# Reshaping a nanobody against a SnoaL-like protein

The target is a SnoaL-like domain-containing protein. The site centres on a helical stretch, bordered by loops and strands that offer both charged and hydrophobic side chains.

Target sequence: MDIRSTLIELCEAFNAHDLDRIMACFSDDCVLEMPRGSKPWGSRLEGKADVRAALATRFEGLPDVHYGKSEHFVDEAADTGMSKWTLTGTTREGVKKEVRGCDFYTFRDGKVTRKDSYWKIVE

Starting nanobody: QLQLVESGGGLVQAGGSLRLSCTASGSVDAMGWFRQGPGKEREFVAVIGVYSGKTYYVDSVKGRFTISRDNAKNTLYLQMNSLKSEDTAVYYCAAWRGSDLGYFYWGKGTRVTVSS

Computed backbone of the complex, before any changes:
Amino acid sequence: MDIRSTLIELCEAFNAHDLDRIMACFSDDCVLEMPRGSKPWGSRLEGKADVRAALATRFEGLPDVHYGKSEHFVDEAADTGMSKWTLTGTTREGVKKEVRGCDFYTFRDGKVTRKDSYWKIVE
Amino acid sequence: QLQLVESGGGLVQAGGSLRLSCTASGSVDAMGWFRQGPGKEREFVAVIGVYSGKTYYVDSVKGRFTISRDNAKNTLYLQMNSLKSEDTAVYYCAAWRGSDLGYFYWGKGTRVTVSS
């Protein structure tokens, strides 16, 4: 599966809340850098099990989360890609969220090895 | 700020059992356990969704460890059975809230040592 097709599948899998489809796109040694944390890179999770656990919490906390208006950018020669989107969702307390963000991806052998996430701060 | 307080760590012989606890000071949407063994990176152990009750485990602990929650006490548990020397680690409680959009909350950890 080429990089563009993988970015499209990831978006569809995220919107289906399908952790198995999501994780099938990742390498065993993948890295997720979450947009928030105590470090300049946010919070870093290494390996499929850690990444799966973190992504599962997204669907638990935002049960209607949806990534809309997605656009994908690909650099095949560099094995990189980027997706930008508008996230919508409702917290368990009933607060509606709308946040623009993007993810930068690194690939190896058709699998994501790194997902580096950046989210707008809505104050 | 959300606070997470772990307890229940200790020294136990291989084949034994131990139960870890973690109490959260406020509402959470998911909680989990991570661990860091000597000379190793911190790794995922188990997570539970507060509302769904869905659980996920790393393969190396499946069938031996059970994650659960007492929602009334806002307390997370990890029942660890059939302990092995490779389970020796500092165990960290973690929590997430949807309102915090991807922010991890971490406890200070509780040490588990499995002797052979």
């Amino acid at each position: 599966m080429d990089i563009r097709s993988t970015l499209i599948e990831l978006c569809e899998a995220f919107n289906a809340h399908d952790l198995d489809r999501i994780m099938a796109c990742f390498s065993d040694d993948c890295v997720l850098e979450m947009p928030r944390g105590s470090k300049p890179w946010g919070s870093r999770l290494e390996g499929k099990a850690d990444v799966r656990a973190a992504l599962a919490t997204r669907f638990e906390g935002l049960p209607d989360v949806h990534y809309g208006k997605s656009e994908h950018f690909v650099d095949e020669a560099a094995d990189t890609g980027m997706s930008k989107w508008t996230l919508t969702g409702t917290t368990r307390e009933g607060v509606k969220k709308e946040v623009r963000g993007c993810d930068f991806y690194t690939f190896r052998d058709g699998k994501v090895t790194r997902k580096d996430s950046y989210w707008k701060i809505v104050e | 700020q959300l606070q997470l307080v772990e307890s229940g760590g200790g020294l136990v012989q291989a084949g034994g059992s131990l139960r870890l606890s973690c109490t959260a000071s406020g509402s959470v949407d998911a909680m989990g356990w991570f661990r860091q063994g000597p000379g190793k990176e911190r790794e995922f152990v188990a997570v539970i969704g507060v509302y769904s009750g869905k659980t996920y485990y790393v393969d190396s602990v499946k069938g031996r460890f059970t994650i659960s929650r007492d929602n009334a006490k806002n307390t997370l548990y990890l029942q660890m059975n059939s302990l092995k020397s490779e389970d020796t680690a500092v165990y960290y409680c973690a929590a997430w809230r949807g309102s915090d959009l991807g922010y991890f909350y971490w406890g200070k950890g509780t040490r588990v040592t499995v002797s052979s």

All structures and binding effects here are computed rather than measured. Numbering is sequential along each chain and follows no antibody scheme.

In the starting model, the nanobody's framework residue F44 lies against target A49, D50 and A53. Among its binding loops, CDR1 meets target T57 and G61, CDR2 hydrogen-bonds to target E60, and CDR3 reaches target M34, R36 and W119. Each variant is made from the running best, initially this design, and compared with it.

## CDR3 and the approach to target E60

Together, the CDR3 mutations W96D, L101I and Y103R are expected to hurt badly. Binder D96 hydrogen-bonds to the backbone of target R58, and I101 adds contact with target L62. However, R103 puts a positive charge beside target R36, where tyrosine lay, and CDR2 loses backbone hydrogen bonds to target E60. Repulsion may contribute, though no mutation is isolated.

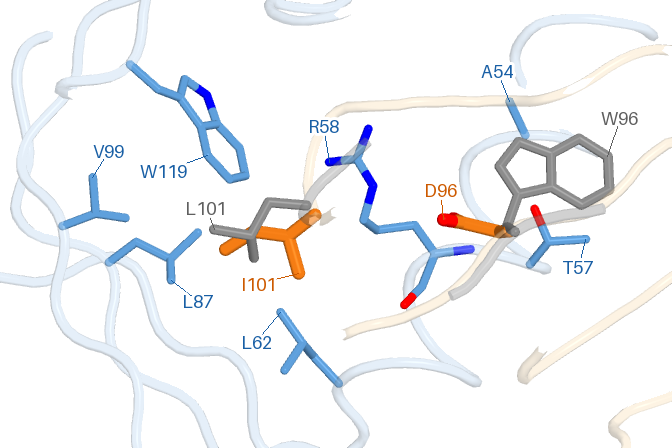
L101I and W96D near target T57, R58, L62 and W119, with old side chains gray, new ones orange and target residues blue. Here and below, any dashes link polar atoms that lie close in one sampled model; the description keeps to bonds found in a majority of the models.

Combining G49F and V50I in CDR2 with L101I is also expected to hurt greatly. Where glycine only grazed target E60, phenylalanine spreads over A56, T57 and E60, and the backbones of binder residues 50 and 51 release E60. The added bulk may displace the loop.

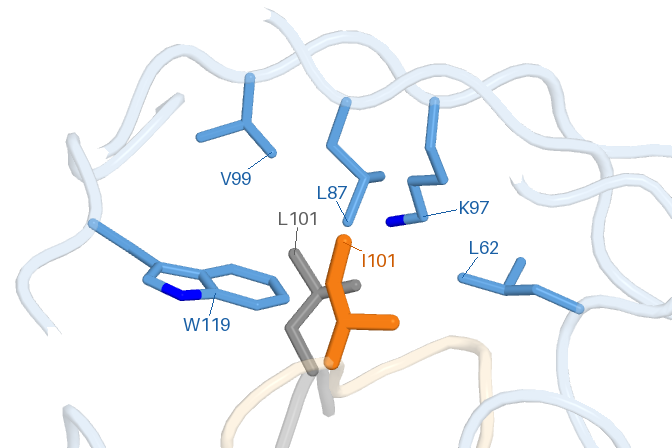
L101I beside target L62, K97 and W119.

L101I alone is expected to make little difference, and the running best stands. Isoleucine keeps target W119 and adds L62 and K97, while binder V50 and Y51 lose their backbone bonds to target E60. The preceding losses therefore probably involve its companion mutations.

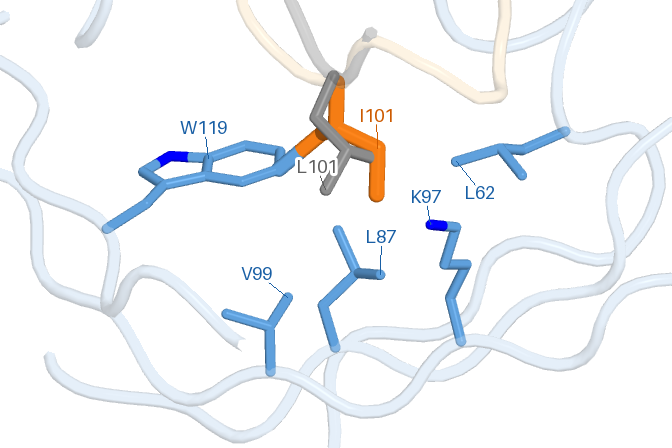
L101I among target L62, L87, K97, V99 and W119.

The CDR3 pair G98T and Y103R is expected to hurt. Threonine turns glycine's faint contacts into packing against target L62 and T91 and a hydrogen bond to the G61 backbone. Arginine gives up tyrosine's contact with target G37, and binder D100 loses its backbone bond to target R36. These losses may outweigh the gains.

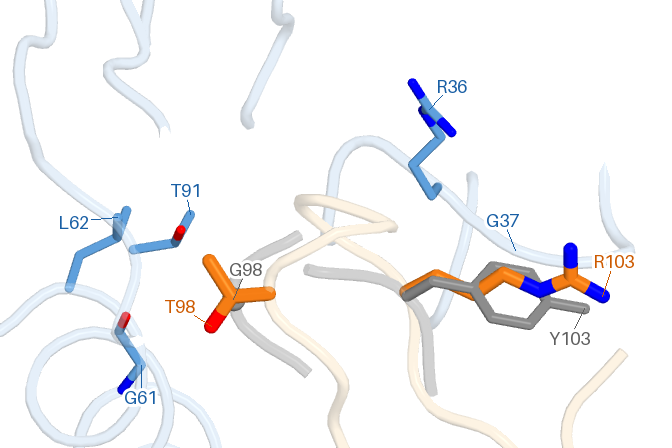
Y103R and G98T with target R36, G37, G61, L62 and T91.

S27L in CDR1 with G49D is expected to hurt severely. The original residues only skim target E93 and E60, respectively, and the variant cannot be placed reliably, so its contacts are unknown. An aspartate so near target E60 could plausibly be repelled.

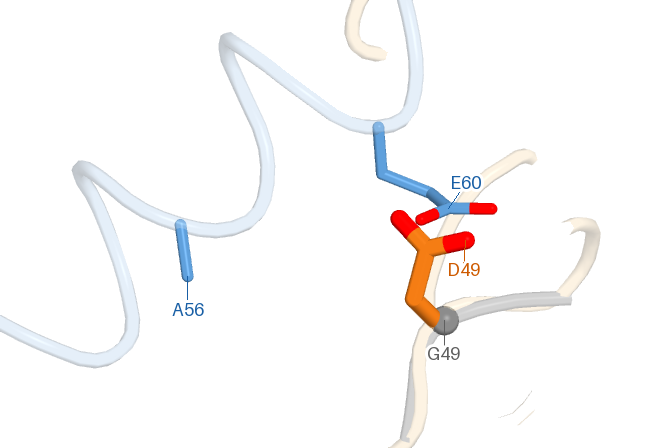
G49D near target A56 and E60, with the variant laid onto the earlier design's pose.

S52Y in CDR2 with G98A in CDR3 is likewise expected to hurt greatly. Binder S52 had bonded to target E60 through backbone and side chain, while G98 lay lightly against target G61, L62 and T91. No trustworthy arrangement emerges for this complex, leaving the cause unresolved.

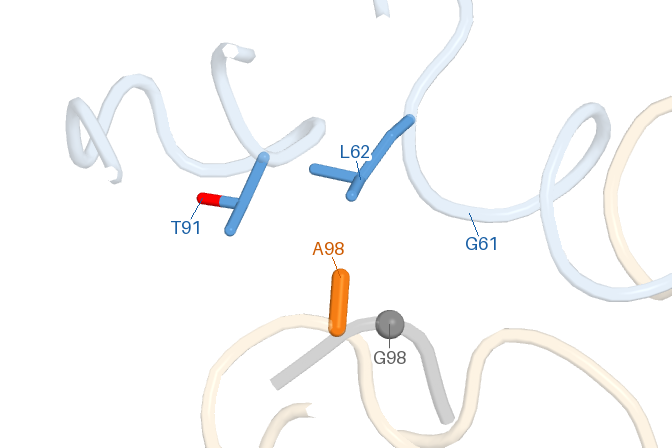
G98A beside target G61, L62 and T91.

## Around target R36, T57 and R58

A30S in CDR1 and G102D in CDR3 are together expected to help, and this variant becomes the running best. Serine keeps alanine's contact with target T57. Aspartate, replacing a glycine that made little contact, settles against target M34, P35 and W119 and forms a salt bridge with R58. An acid seems suited to this arginine-flanked patch, although the credit belongs to the pair.

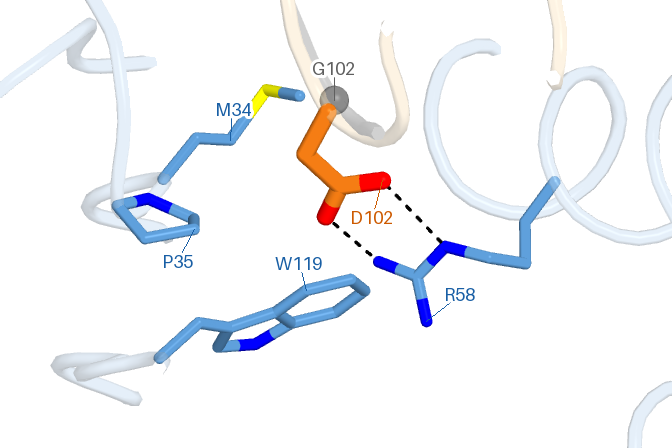
G102D with target M34, P35, R58 and W119.

S52L with W96A is expected to leave binding about the same, and neither is kept. Leucine retains the backbone bond to target E60 and exchanges serine's side-chain bond for packing. Alanine still touches target T57, suggesting that the large ring at binder position 96 is dispensable.

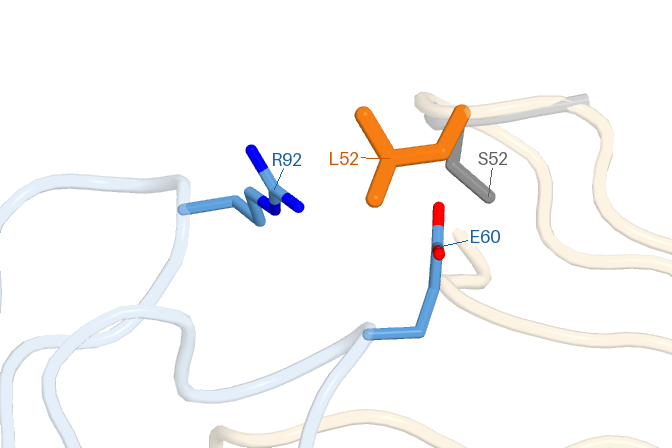
S52L beside target E60 and R92.

The combination of D29S, Y56R and D102I is expected to hurt badly. In CDR1, serine largely withdraws from target G61 and R92. Just beyond CDR2, arginine trades tyrosine's contacts with target L19 and A56 for a place beside the like-charged R52. Isoleucine still touches target P35 and W119 but cannot keep the R58 salt bridge. Poorer charge matching is a reasonable inference.

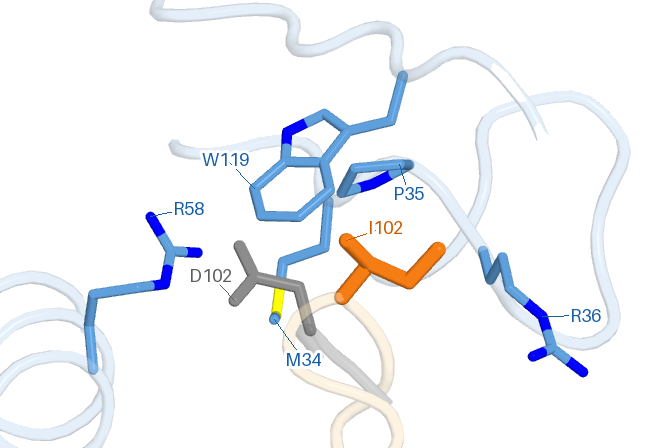
D102I among target M34, P35, R36, R58 and W119.

On its own, G49K is expected to hurt greatly. Lysine presses against target E60, which glycine scarcely reached, but forms no salt bridge, and binder V47 loses target A53. Aromatic, acidic and basic replacements have all appeared in much poorer variants, so binder position 49 probably needs glycine's small size or backbone freedom.

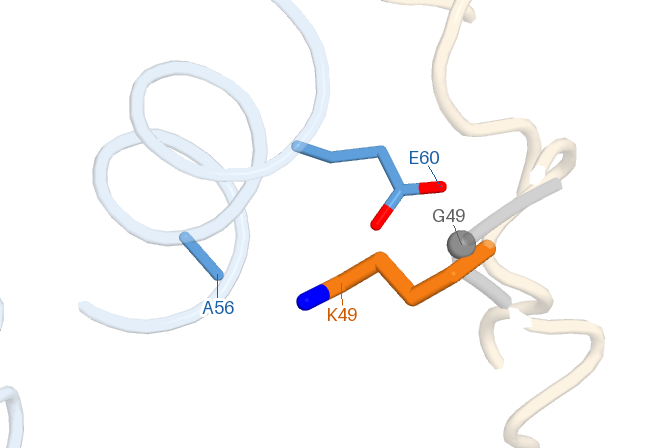
G49K next to target A56 and E60.

Revisited on this background, L101I is again expected to have little effect and is not retained. It adds target L62 to leucine's contacts with K97 and W119, while binder S99 and D100 lose backbone bonds to target K97 and R36. The changes may simply cancel.

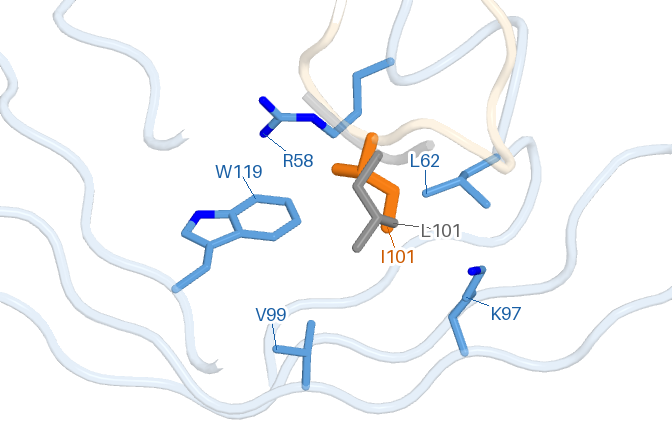
L101I with target R58, L62, K97 and W119.

## The target helix and its borders

S30L in CDR1 with F104I in CDR3 is expected to hurt severely. Leucine extends beyond target T57 to E60, and binder V50 and Y51 lose their backbone bonds to that glutamate. Where phenylalanine spanned target M34, L45 and A54, isoleucine reaches only M34. Crowding at one position and lost hydrophobic cover at the other could both matter.

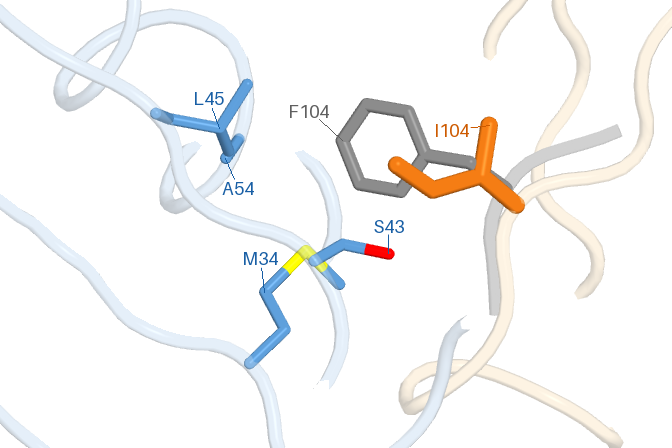
F104I near target M34, S43, L45 and A54.

Pairing Y51R in CDR2 with Y103W is expected to hurt. Arginine preserves the backbone bond to target E60 and the contact with R92, while tryptophan keeps target R36 and adds G37. The mutated residues' contacts do not explain the result, though elsewhere binder D29, V47 and V50 lose interactions with target R92, A53 and E60, respectively.

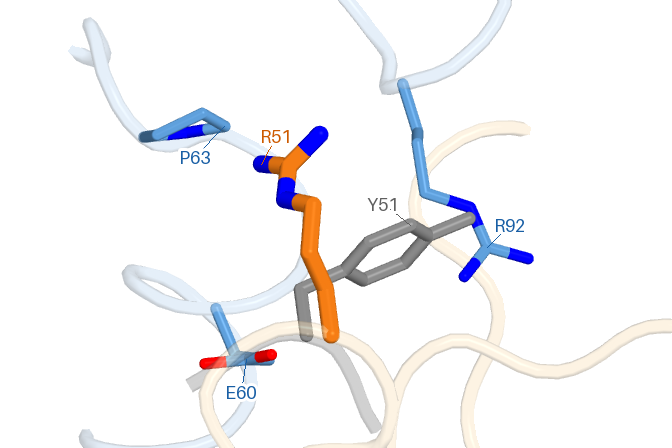
Y51R beside target E60, P63 and R92.

W96T, at the base of CDR3, is expected to help and joins the running best. Threonine touches target T57 as tryptophan did, and binder L101 gains target L62, although S99 and D100 lose backbone bonds to the target. The benefit belongs to this mutation, but its mechanism is unclear. Perhaps a compact, neutral, branched side chain lets the loop sit more comfortably.

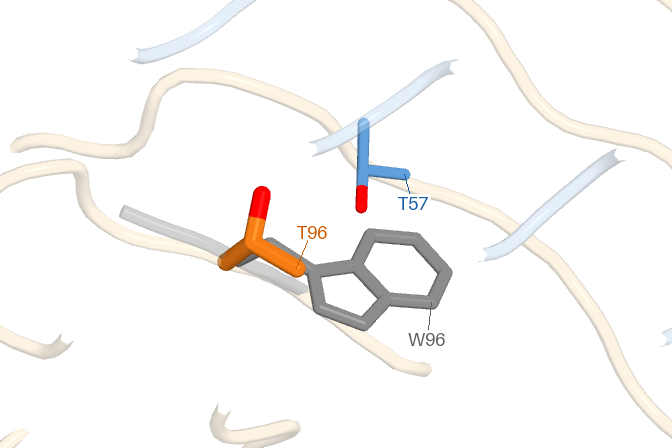
W96T against target T57.

## From target G61 and R92 across to R36

Together, D29S, G98S and L101I are expected to help, and all are carried into the running best. Binder S29 makes little contact but removes a negative charge near target E93. Binder S98, where glycine made only glancing contact, hydrogen-bonds to the backbones of target G61 and R92 and nestles against T91. Isoleucine keeps target L62 and W119 while exchanging K97 for R58 and G61, and binder D102 switches its salt bridge from target R58 to R36. Since L101I alone was neutral on earlier backgrounds, one or both serines probably contribute.

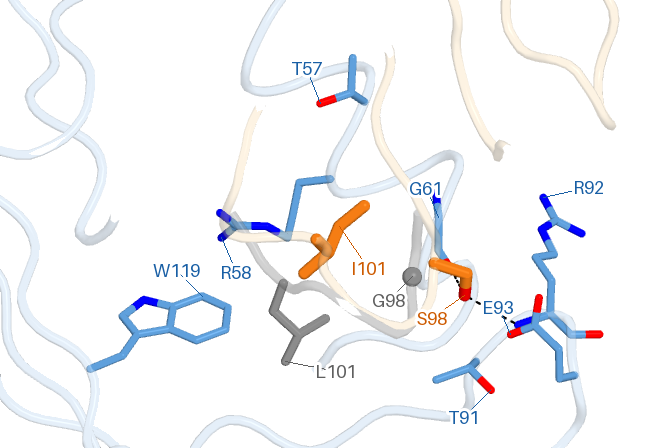
L101I and G98S with target R58, G61, T91, R92 and W119.

S29L with Y103I is expected to hurt badly. Leucine makes fuller contact with target E60 and G61 than serine did, but binder S98 loses its bond to the G61 backbone. Isoleucine leaves target R36 and only brushes G37, both of which tyrosine covered. A flat ring may suit that loop better than a branched chain.

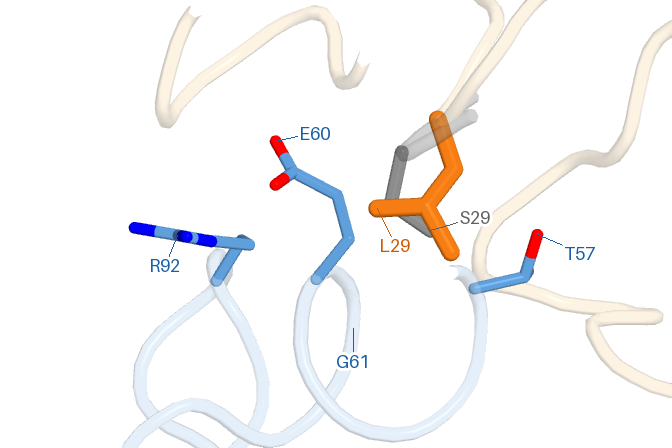
S29L near target T57, E60, G61 and R92.

By itself, S98W is expected to hurt greatly. Tryptophan covers target G61, T91, R92 and E93 but sacrifices serine's hydrogen bonds to the target backbone, and binder I101 loses target R58 and G61. This corner appears to favor a small, well-placed hydroxyl over broad contact.

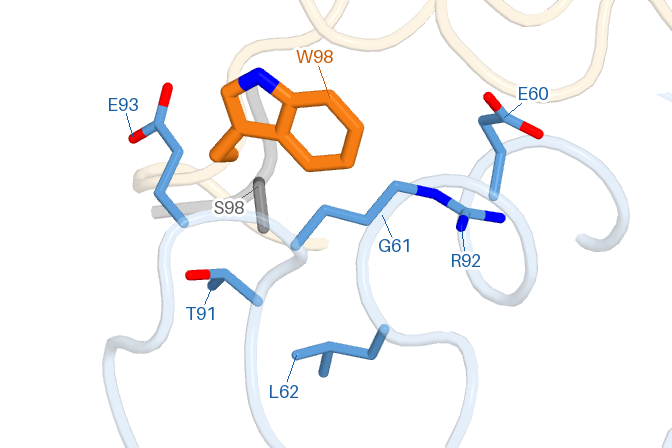
S98W among target G61, T91, R92 and E93.

The variant carrying Y51L and Y103N is expected to hurt severely. Leucine still meets target R92, yet the backbone bonds from binder residues 50 through 52 to target E60 disappear. Asparagine keeps target R36 but loses G37. Either tyrosine may help position its loop, and this variant cannot separate them.

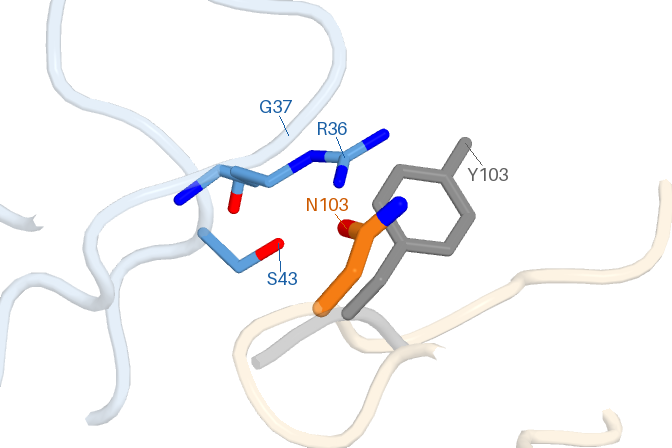
Y103N beside target R36, G37 and S43.

S30F with S98T is also expected to hurt greatly. Phenylalanine spreads beyond target T57 onto A56 and E60. Threonine hydrogen-bonds to target E93, giving up serine's bonds to the G61 and R92 backbones. Either the ring or the extra methyl group could be shifting the loops.

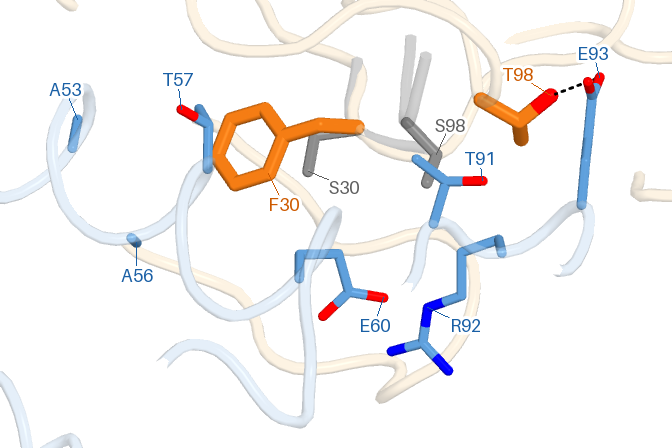
S98T and S30F with target A56, T57, E60, R92 and E93.

## What the target wants from a binder

The best design overall carries D29S, A30S, W96T, G98S, L101I and G102D. It is predicted to bind far better than the start, with a confidently modelled interface.

Final nanobody: QLQLVESGGGLVQAGGSLRLSCTASGSVSSMGWFRQGPGKEREFVAVIGVYSGKTYYVDSVKGRFTISRDNAKNTLYLQMNSLKSEDTAVYYCAATRSSDIDYFYWGKGTRVTVSS

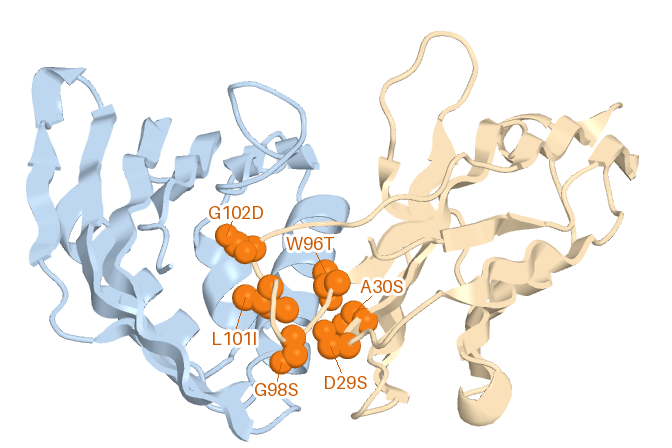
The whole final complex, with the target pale blue, the binder pale orange and side chains that differ from the start as orange spheres.

The predictions favor a CDR3 that matches each patch it crosses: threonine at 96 against target T57, serine at 98 bonding to the backbones of target G61 and R92, and isoleucine or leucine at 101 against target L62 and W119. Aspartates at 100 and 102 form salt bridges with target R36. Tyrosine is favored at 103 over target R36 and G37, and phenylalanine at 104 against target M34 and A54, although these rings were only replaced alongside other mutations.

Along the helix, the favored models keep binder F44 against target A49, D50 and A53, with binder F34 on nearby target L45. They have small residues at binder positions 29 and 30, glycine at 49, and a CDR2 whose residues 50 through 52 hydrogen-bond to target E60.

The predictions argue against any of the tested side chains at binder position 49 and against bulk at 98. Less directly, they disfavor large residues at 29 and 30, and positive charges facing target R36 or R52. Extra contact alone is a poor guide on this surface, where the predicted gains come with modest side chains and well-placed polar groups.